Researcher: The target is a DUF2384 domain-containing protein from Alphaproteobacteria: MPHDPMPEDHASLAEPALRLFFKIATLWSMTEAEQFGALGISSQTTLQHWRTGRMYGFGEDQLQRVSYVLGIYKAINTLLPDPIRADQWIRRPNSAPLFRGRSAIDLIASGSLTDLAAVRHYLDAQLER

The starting antibody Fv, heavy chain (HC) and light chain (LC), is: VH: QVQLVQSGAEVKKPGASVKVSCKASGYTFDGYGMHWVRQAPGQRPEWMGWIGADDGLIKYSQKFQDRVNLTRDTSASTVFMELINLRFEDTAIYYCIRLGDDAPWGQGTLVTVSS VL: EIVLTQSPLSLPVTLGQPASISCRSSQDLLDSDGNNYLNWFQQRPGQSPRRLIYKASNRDSGVPDRFSGSGSGTDFTLRISRVEAEDIGVYYCMQSLEKPFTFGQGTRLEIK

Predicted structure:
């Protein structure tokens, strides 16, 4: 038995959330390396299992990462309803202090949960609703 | 402590341009955008556009999109609104606003378009 | 664009009496996050507007508790439980669900 099984209530959310992640990954044309960084994994076998719904090894860290990605997608498409402009923003070099010349996708795919959270909070602040 | 301080009143002729500045202080400018609204005498406020914390995040009202340009200078904590090809009906007070958990407004900049 | 319609446009009120202002939206202002993105602003004579209420019912810091907001979806109300002399001015609703943000026509509150 794995030492850290995902809590039962998170397991019921995990598969739908991950399906949405893969839809977003297609929309953003994310490379496999970018998907590794965003999900916090290094195993191609793990990624292929998750694509088919085999959730072994998917934990709280992954659910949180996926949640940030979904939130980032919703926020940028709210701010920029034109999907071409939203996709361009995700990949454009950005001189704002958070990014320091990197793109949003560079932070999203860095492997750092802190970077994911920072992008999400940056966009939430821009909604100004 | 949050302050939005705008440049002074302007008198312009039809066909000219105006550029209004809005300098922010008392908060972390880098993380927030800025809205621009104008209010003609006796009229409701009218939203003109918004620029986010980076210049890739920008939206203009369709009414103004051909005549308004929003820019920001992060090093000076300042946002600029330029309106070109001025008409008599552009006479209004122009405001910058940060909307969020609070909603500070600039003091307003009267732009008068007169021949 | 989302159209906001206020009523009444003019509201004479006796000091100490309640006042109520209605705002109707052409579209549902409820977002998938469960919030109604309707704001109320007060503009005193010669001043910039000041936000009183955000997300339909939340008072801004420093706003007296005699001001309250209610409603959801397309119908919203600003209430003043007891009108004071300092409440004179124009009141606007504004939607912040989607850009362009839009304002109602305004309601001019006058004493007597």
């Amino acid at each position: 038995m794995p030492h850290d099984p995902m809590p039962e209530d998170h397991a019921s959310l995990a598969e739908p959330a991950l399906r949405l992640f893969f839809k977003i990954a297609t929309l953003w044309s994310m490379t496999e390396a970018e998907q590794f960084g965003a999900l916090g994994i290094s195993s191609q076998t793990t990624l292929q299992h998750w694509r088919t719904g085999r959730m072994y090894g998917f934990g709280e860290d992954q659910l949180q990462r996926v949640s940030y990605v979904l939130g980032i997608y919703k926020a940028i498409n709210t701010l920029l309803p034109d999907p071409i402009r939203a996709d361009q923003w995700i990949r454009r070099p950005n001189s704002a202090p958070l990014f320091r010349g990197r793109s949003a996708i560079d932070l999203i795919a860095s492997g750092s949960l802190t970077d994911l959270a920072a992008v999400r909070h940056y966009l939430d602040a821009q909604l100004e609703r | 402590q949050v302050q939005l301080v705008q440049s002074g009143a302007e008198v312009k002729k039809p066909g000219a341009s105006v550029k209004v500045s809005c300098k922010a202080s008392g908060y972390t400018f880098d993380g927030y955008g800025m809205h621009w609204v104008r209010q003609a005498p006796g009229q409701r406020p009218e939203w003109m556009g918004w620029i986010g914390a980076d210049d890739g995040l920008i939206k203009y009202s369709q009414k103004f999109q051909d005549r308004v340009n929003l820019t920001r200078d992060t090093s000076a904590s300042t946002v600029f609104m330029e309106l070109i090809n001025l008409r008599f009906e552009d006479t209004a007070i122009y405001y910058c606003i940060r909307l969020g958990d609070d909603a500070p407004w600039g003091q307003g900049t009267l732009v008068t378009v007169s021949s | 664009e989302i159209v906001l319609t206020q009523s009444p446009l003019s509201l004479p009120v006796t000091l100490g009496q309640p006042a109520s202002i209605s705002c109707r939206s052409s579209q549902d202002l409820l977002d998938s996050d469960g919030n109604n993105y309707l704001n109320w602003f007060q503009q005193r004579p010669g001043q910039s507007p000041r936000r009183l209420i955000y997300k339909a019912s939340n008072r801004d810091s420093g706003v007296p508790d005699r001001f309250s907001g209610s409603g959801s979806g397309t119908d919203f109300t600003l209430r003043i439980s007891r009108v004071e002399a300092e409440d004179i001015g124009v009141y606007y609703c504004m939607q912040s669900l989607e850009k362009p943000f839009t304002f109602g026509q305004g309601t001019r509150l006058e004493i007597k």

Where do they meet?

Modeller: HC CDR2 lies against the target's helical residues R85, W89, Y122 and Q126 and a loop carrying R92 and N94. Both chains meet the C-terminal E128 and R129, and LC CDR1 reaches K74. Numbering is sequential along each chain, and residues without HC or LC are the target's. All structures and outcomes here are model predictions, untested by experiment.

Researcher: The reference is our best design so far. In the first trial, is HC A53I+G100K predicted to bind more tightly?

Modeller: No, less tightly. HC I53, in CDR2, keeps alanine's contacts and adds packing on Q126, while HC K100, in CDR3, only grazes A125 and E128. Elsewhere, the HC D55 salt bridge to R92 and the HC G31 backbone hydrogen bond to Q126 disappear. The added bulk may displace neighbours.

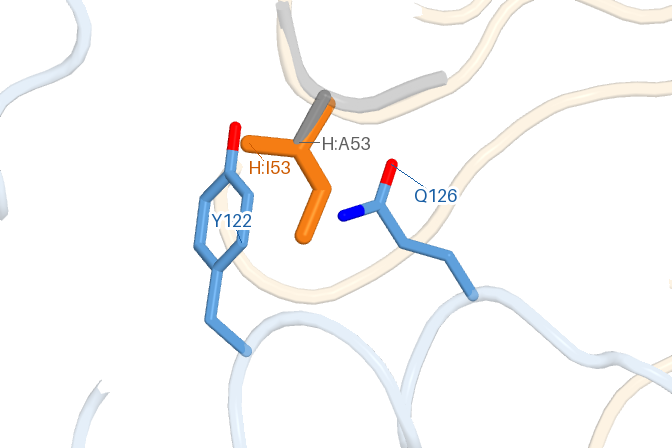
HC A53I beside Y122 and Q126, with the old side chain gray, the new one orange and target residues blue. Throughout, dashed lines are the polar contacts of just the one model drawn; a bond that most other predictions lack is treated as absent in the text.

Researcher: Does HC A53V alone disrupt association?

Modeller: Yes, predicted association weakens. Valine also adds packing on Q126, but neighbouring HC D54 loses its backbone hydrogen bond to Y122. A branched hydrophobic side chain seems to fit poorly here.

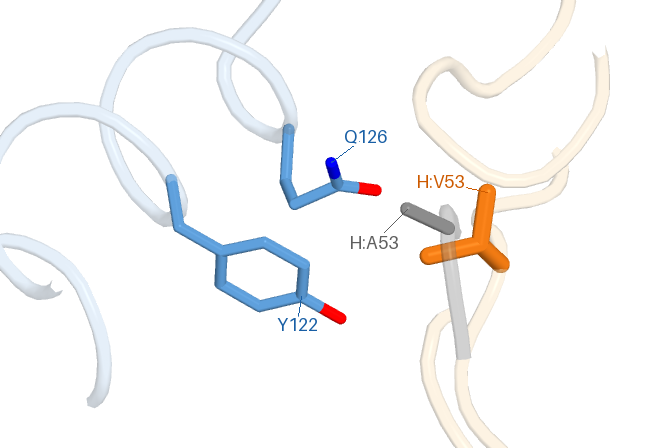
HC A53V beside Y122 and Q126.

Researcher: Would HC G33A+K59S be preferred over the reference?

Modeller: Yes, it is predicted to bind better and becomes the reference. In CDR1, HC A33 gives up glycine's backbone hydrogen bond to E128 and brushes Q126. In CDR2, HC S59 brushes R85, where lysine made no steady contact. HC G56 gains a backbone hydrogen bond to R85, though other contacts go. Removing a positive charge near R85 may help, but neither replacement is isolated.

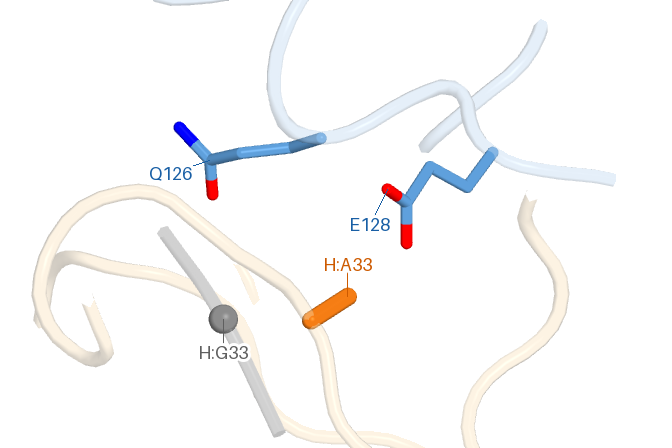
HC G33A with Q126 and E128.

Researcher: Can I order HC G52T + LC Y37F without worrying about losing binding?

Modeller: No, predicted binding drops sharply, and no reliable pose emerges. HC G52 lies close to Q126, perhaps leaving no room for threonine. LC Y37, in CDR1, packs on R129, and phenylalanine keeps its ring but lacks its hydroxyl. Either change could be responsible.

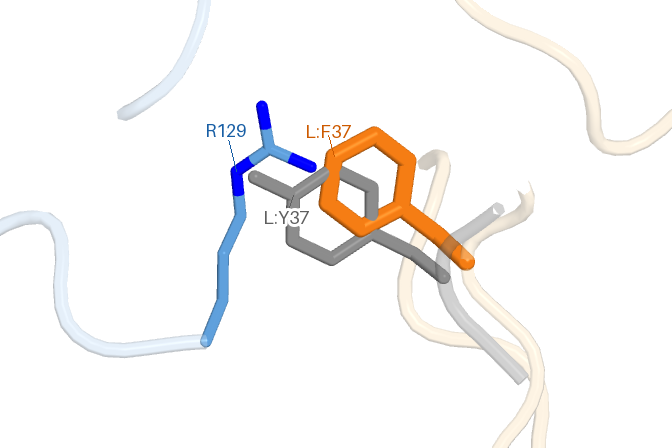
LC Y37F beside R129, overlaid on the reference pose.

Researcher: Hypothetically, would HC D54G make binding worse or better?

Modeller: Worse, by prediction. The aspartate hydrogen-bonds to W89, N94 and Y122, whereas glycine only skims that area. HC D55 picks up backbone hydrogen bonds to W89 and N94, apparently too little compensation, and HC A53 stops packing on Y122.

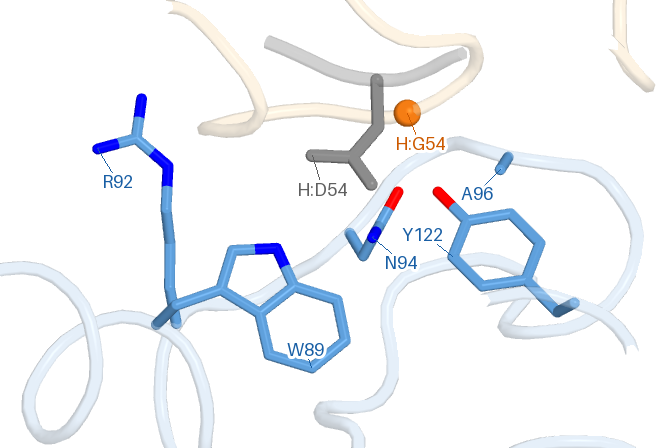
HC D54G among W89, R92, N94, A96 and Y122.

Researcher: Is HC A53P + LC L97I expected to bind more tightly than the reference?

Modeller: No, far less tightly. Proline packs on Y122 and Q126, but the backbone hydrogen bond from HC position 53 to Q126 is lost, consistent with proline having no amide hydrogen. In LC CDR3, isoleucine grazes R129 just as leucine does, so proline is the likelier cause.

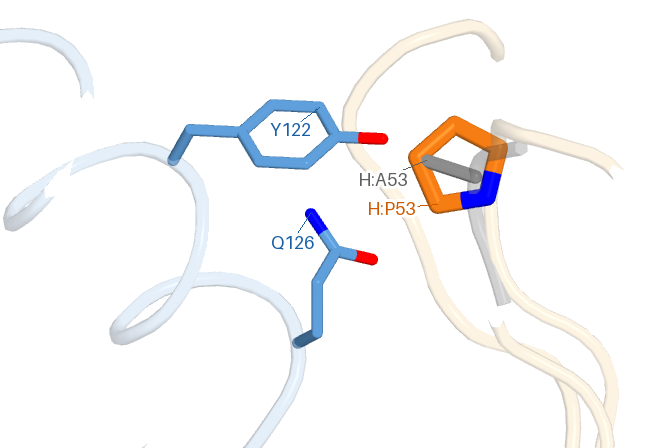
HC A53P beside Y122 and Q126.

Researcher: Does HC L99P + LC S96G disrupt association?

Modeller: Yes, severely in the prediction, leaving no dependable pose. In the reference, both CDR3 residues hold R129: HC L99 through a backbone hydrogen bond, LC S96 through packing and a hydrogen bond. Proline constrains the backbone and glycine removes the hydroxyl, so both holds may fail.

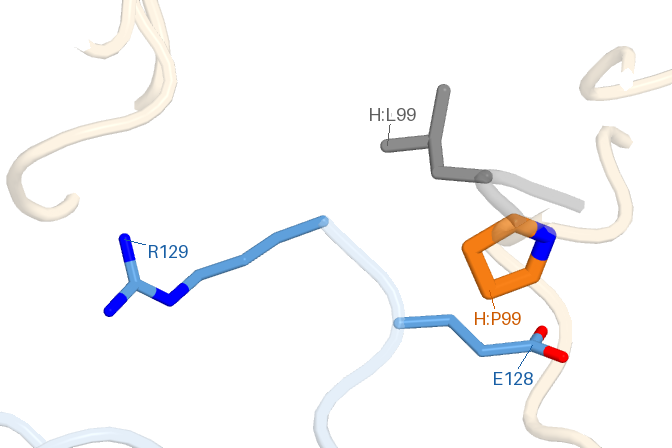
HC L99P near E128 and R129, overlaid on the reference pose.

Researcher: Would HC A53D + LC S96R be preferred?

Modeller: Yes, it is predicted to bind better, and both replacements carry forward. HC D53 keeps alanine's contacts and adds a hydrogen bond to Y122, which the hydrophobic side chains cannot offer. LC R96 trades serine's hold on R129 for hydrogen bonds to the backbone of L127 and E128, despite the like charge of R129 nearby. HC H35 regains a hydrogen bond to E128, while HC D54 loses one to W89. Either replacement may drive the gain.

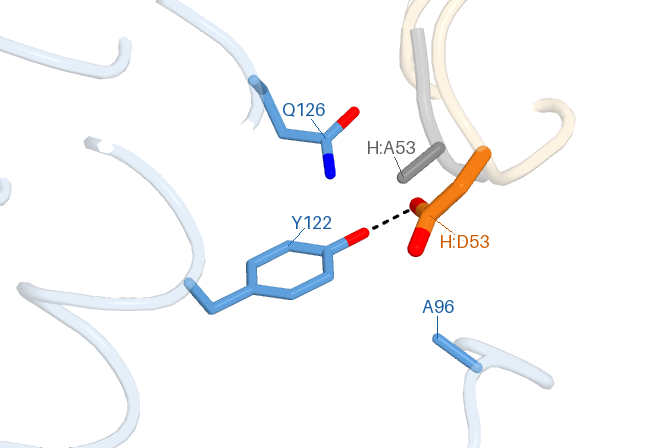
HC A53D with A96, Y122 and Q126.

Researcher: Can I order HC L99V+G100R without risking binding?

Modeller: No, binding likely drops steeply, and the model finds no convincing pose. Both original residues now hydrogen-bond to E128 through their backbones. Arginine might seem suited to glutamate, but its bulk, or valine's branching, may distort the loop that makes those bonds.

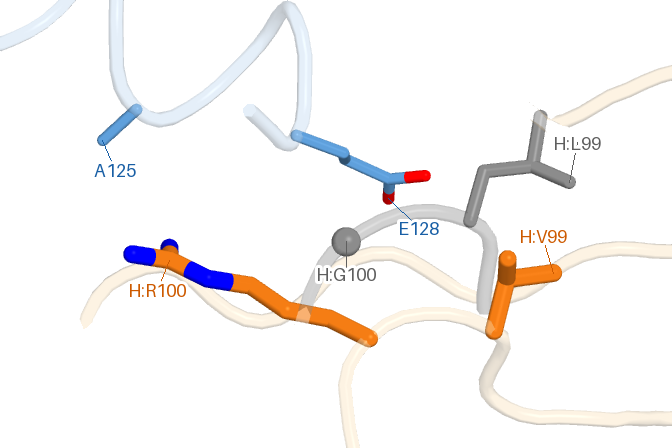
HC L99V+G100R near A125 and E128.

Researcher: Would HC L57Y + LC R96F make binding worse or better?

Modeller: Much worse in the model, with no trustworthy pose. HC L57, in CDR2, nestles against W89, Y122 and Q126, where tyrosine may be too large. Phenylalanine cannot reproduce the hydrogen bonds from LC R96 to the target's tail.

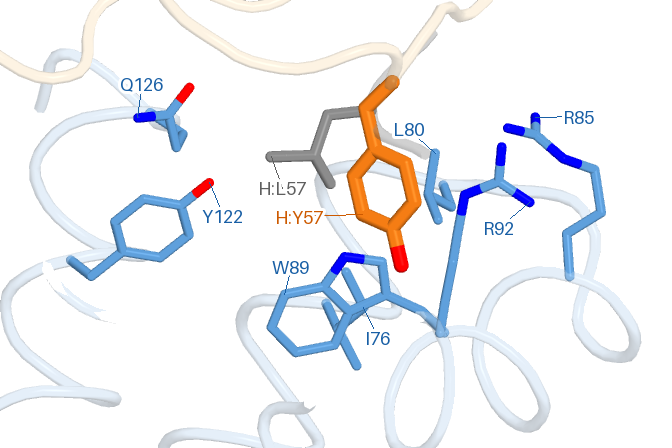
HC L57Y among L80, W89, Y122 and Q126, overlaid on the reference pose.

Researcher: Is HC A33K + LC K55Y predicted to bind more tightly?

Modeller: No, much less tightly, and its placement is uncertain. HC A33 packs on E128, and a long lysine may not fit there, despite its complementary charge. LC K55, in CDR2, only brushes R129, so its contacts say little about tyrosine's effect.

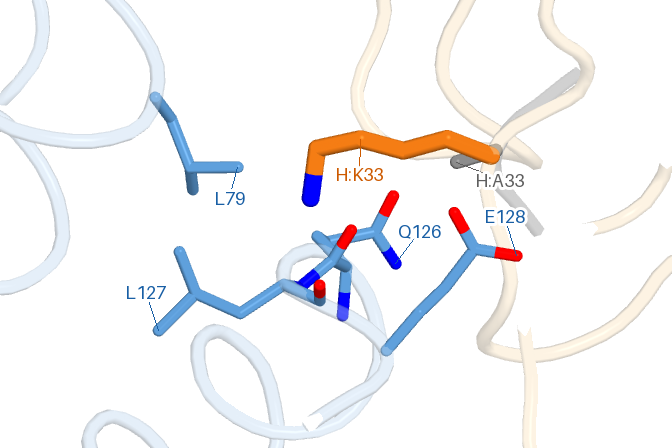
HC A33K near L79, Q126, L127 and E128, overlaid on the reference pose.

Researcher: Does HC S59Y + LC Y37A disrupt association?

Modeller: Yes, the predicted disruption is large, and no clear pose remains. Alanine removes the LC ring that packs on R129. Tyrosine adds a ring where HC S59 lightly meets L79, P81 and R85. Lost packing, crowding or both could explain it.

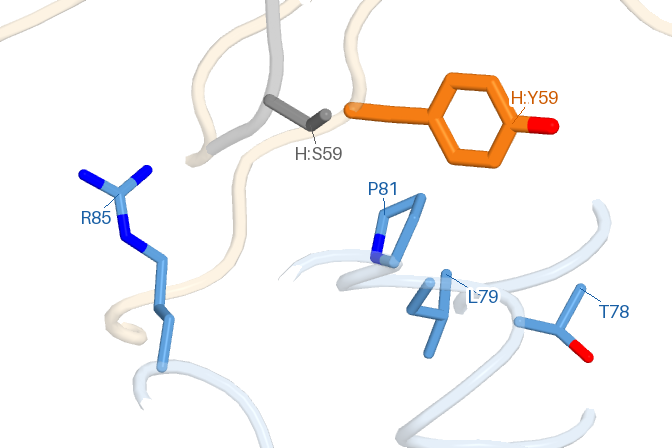
HC S59Y near T78, L79, P81 and R85.

Researcher: Would LC R96S+L97F be preferred over the reference?

Modeller: No, the reference is predicted to bind better. Serine returns to R129, giving up arginine's bonds to L127 and E128, and HC G100 loses its backbone hydrogen bond to E128. LC F97 keeps leucine's backbone bond to R129. This suggests that LC R96 contributes, although phenylalanine could carry its own cost.

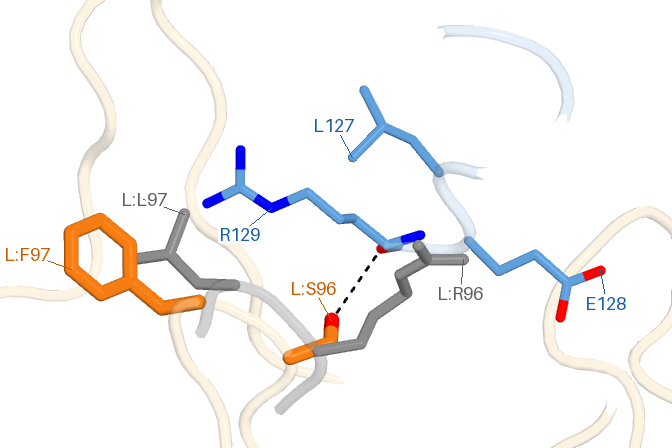
LC R96S+L97F beside L127, E128 and R129.

Researcher: Can I order HC D55S+L57T without losing binding?

Modeller: No, expect a large drop, with no credible pose. HC D55 only grazes R92 here, though serine removes a negative charge near it. Threonine is shorter and more polar than leucine, and probably fills the space by W89 and Y122 poorly.

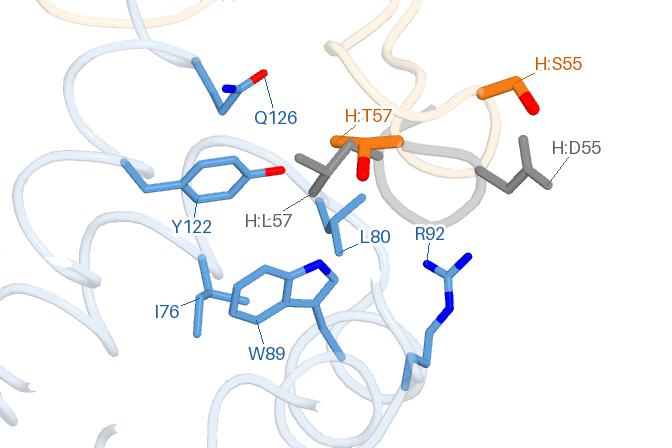
HC D55S+L57T near L80, W89, R92, Y122 and Q126.

Researcher: Would HC D54N+L57A make binding worse or better?

Modeller: Far worse by prediction, again without a settled pose. Asparagine keeps the shape of HC D54, which packs on N94, but drops its charge. Alanine removes most of the leucine resting on W89, Y122 and Q126. Every trial replacing HC L57 fares badly, suggesting a close fit, though each includes another replacement.

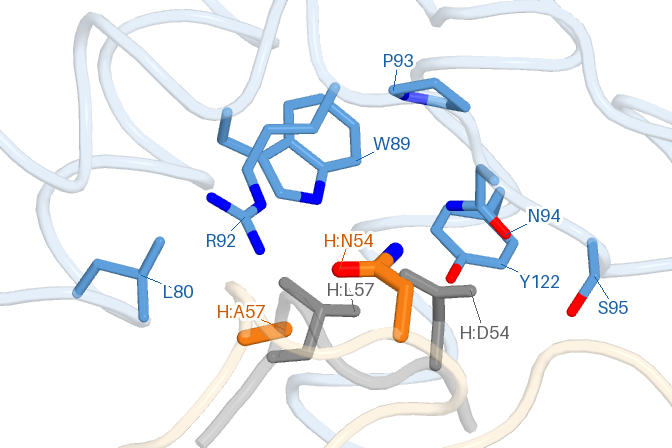
HC D54N+L57A near W89, R92, N94 and Y122.

Researcher: On the current reference, is HC D54G predicted to bind more tightly?

Modeller: Yes, more tightly, and it becomes the reference. Here the aspartate only packs on N94, so glycine sacrifices less than before. HC D53 gains a backbone hydrogen bond to Y122, and HC D55 gains them to W89 and N94, although some packing and the HC H35 bond to E128 go. With HC D53 present, glycine may relieve crowded negative charges and let the loop settle. The same replacement thus has opposite effects in different backgrounds.

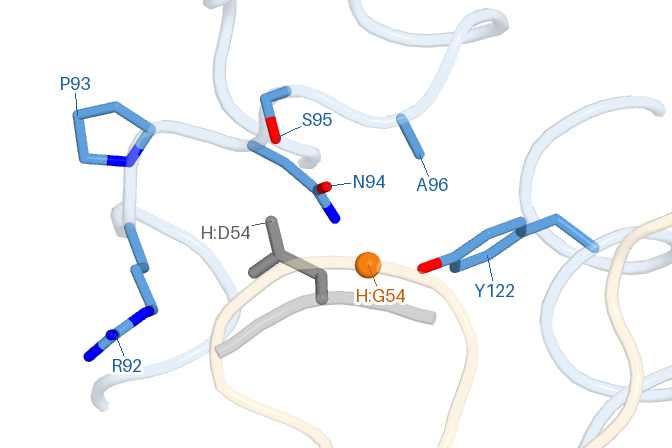
HC D54G near R92, N94, A96 and Y122.

Researcher: Does HC G31R+Y32L disrupt association?

Modeller: No, predicted association is about the same, so the reference stays. In CDR1, HC R31 trades glycine's backbone hydrogen bond to Q126 for packing on P97, and HC L32 loses tyrosine's packing on E128. HC H35 regains its bond to E128, so gains may offset losses.

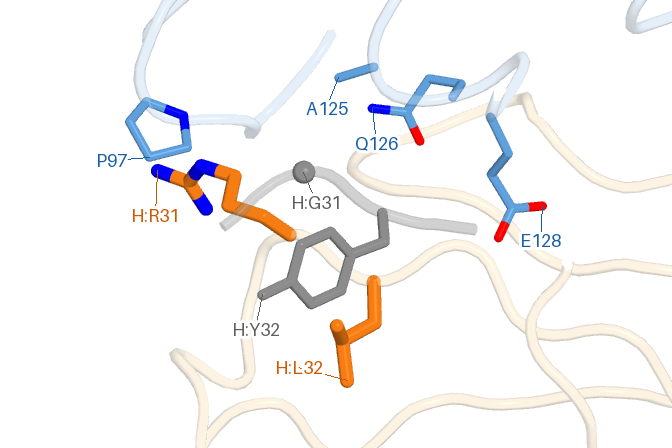
HC G31R+Y32L near P97, A125, Q126 and E128.

Researcher: Which design is best overall?

Modeller: HC G33A+A53D+D54G+K59S + LC S96R has a confidently modelled interface and is predicted to bind far better than the start. Its sequence is: VH: QVQLVQSGAEVKKPGASVKVSCKASGYTFDGYAMHWVRQAPGQRPEWMGWIGDGDGLISYSQKFQDRVNLTRDTSASTVFMELINLRFEDTAIYYCIRLGDDAPWGQGTLVTVSS VL: EIVLTQSPLSLPVTLGQPASISCRSSQDLLDSDGNNYLNWFQQRPGQSPRRLIYKASNRDSGVPDRFSGSGSGTDFTLRISRVEAEDIGVYYCMQRLEKPFTFGQGTRLEIK

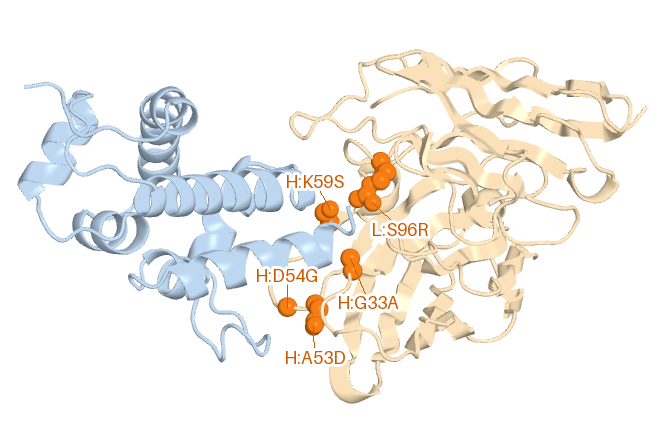
The final complex, target pale blue and binder pale orange, with side chains that differ from the start as orange spheres.

Researcher: What does this target want from a binder?

Modeller: The predictions favor an HC CDR2 that offers backbone hydrogen bonds to R85, W89, N94, Y122 and Q126. That goes with aspartate at HC 53 and 55, leucine at HC 57 for packing, and glycine at HC 54 once HC D53 and LC R96 are present. Small residues appear to suit HC 33, 52, 59 and 100.

At the target's tail, they favor charged and polar partners: HC R98 and the HC L99 backbone for E128, LC R96 for the tail's backbone, and LC D31 for K74 and R129, with the LC Y37 ring against R129.

They disfavor branched hydrophobic residues or proline at HC 53, resizing HC L57, and remodelling HC 99 and 100. Most of this evidence comes from paired replacements, so the preferences at individual positions remain inferences.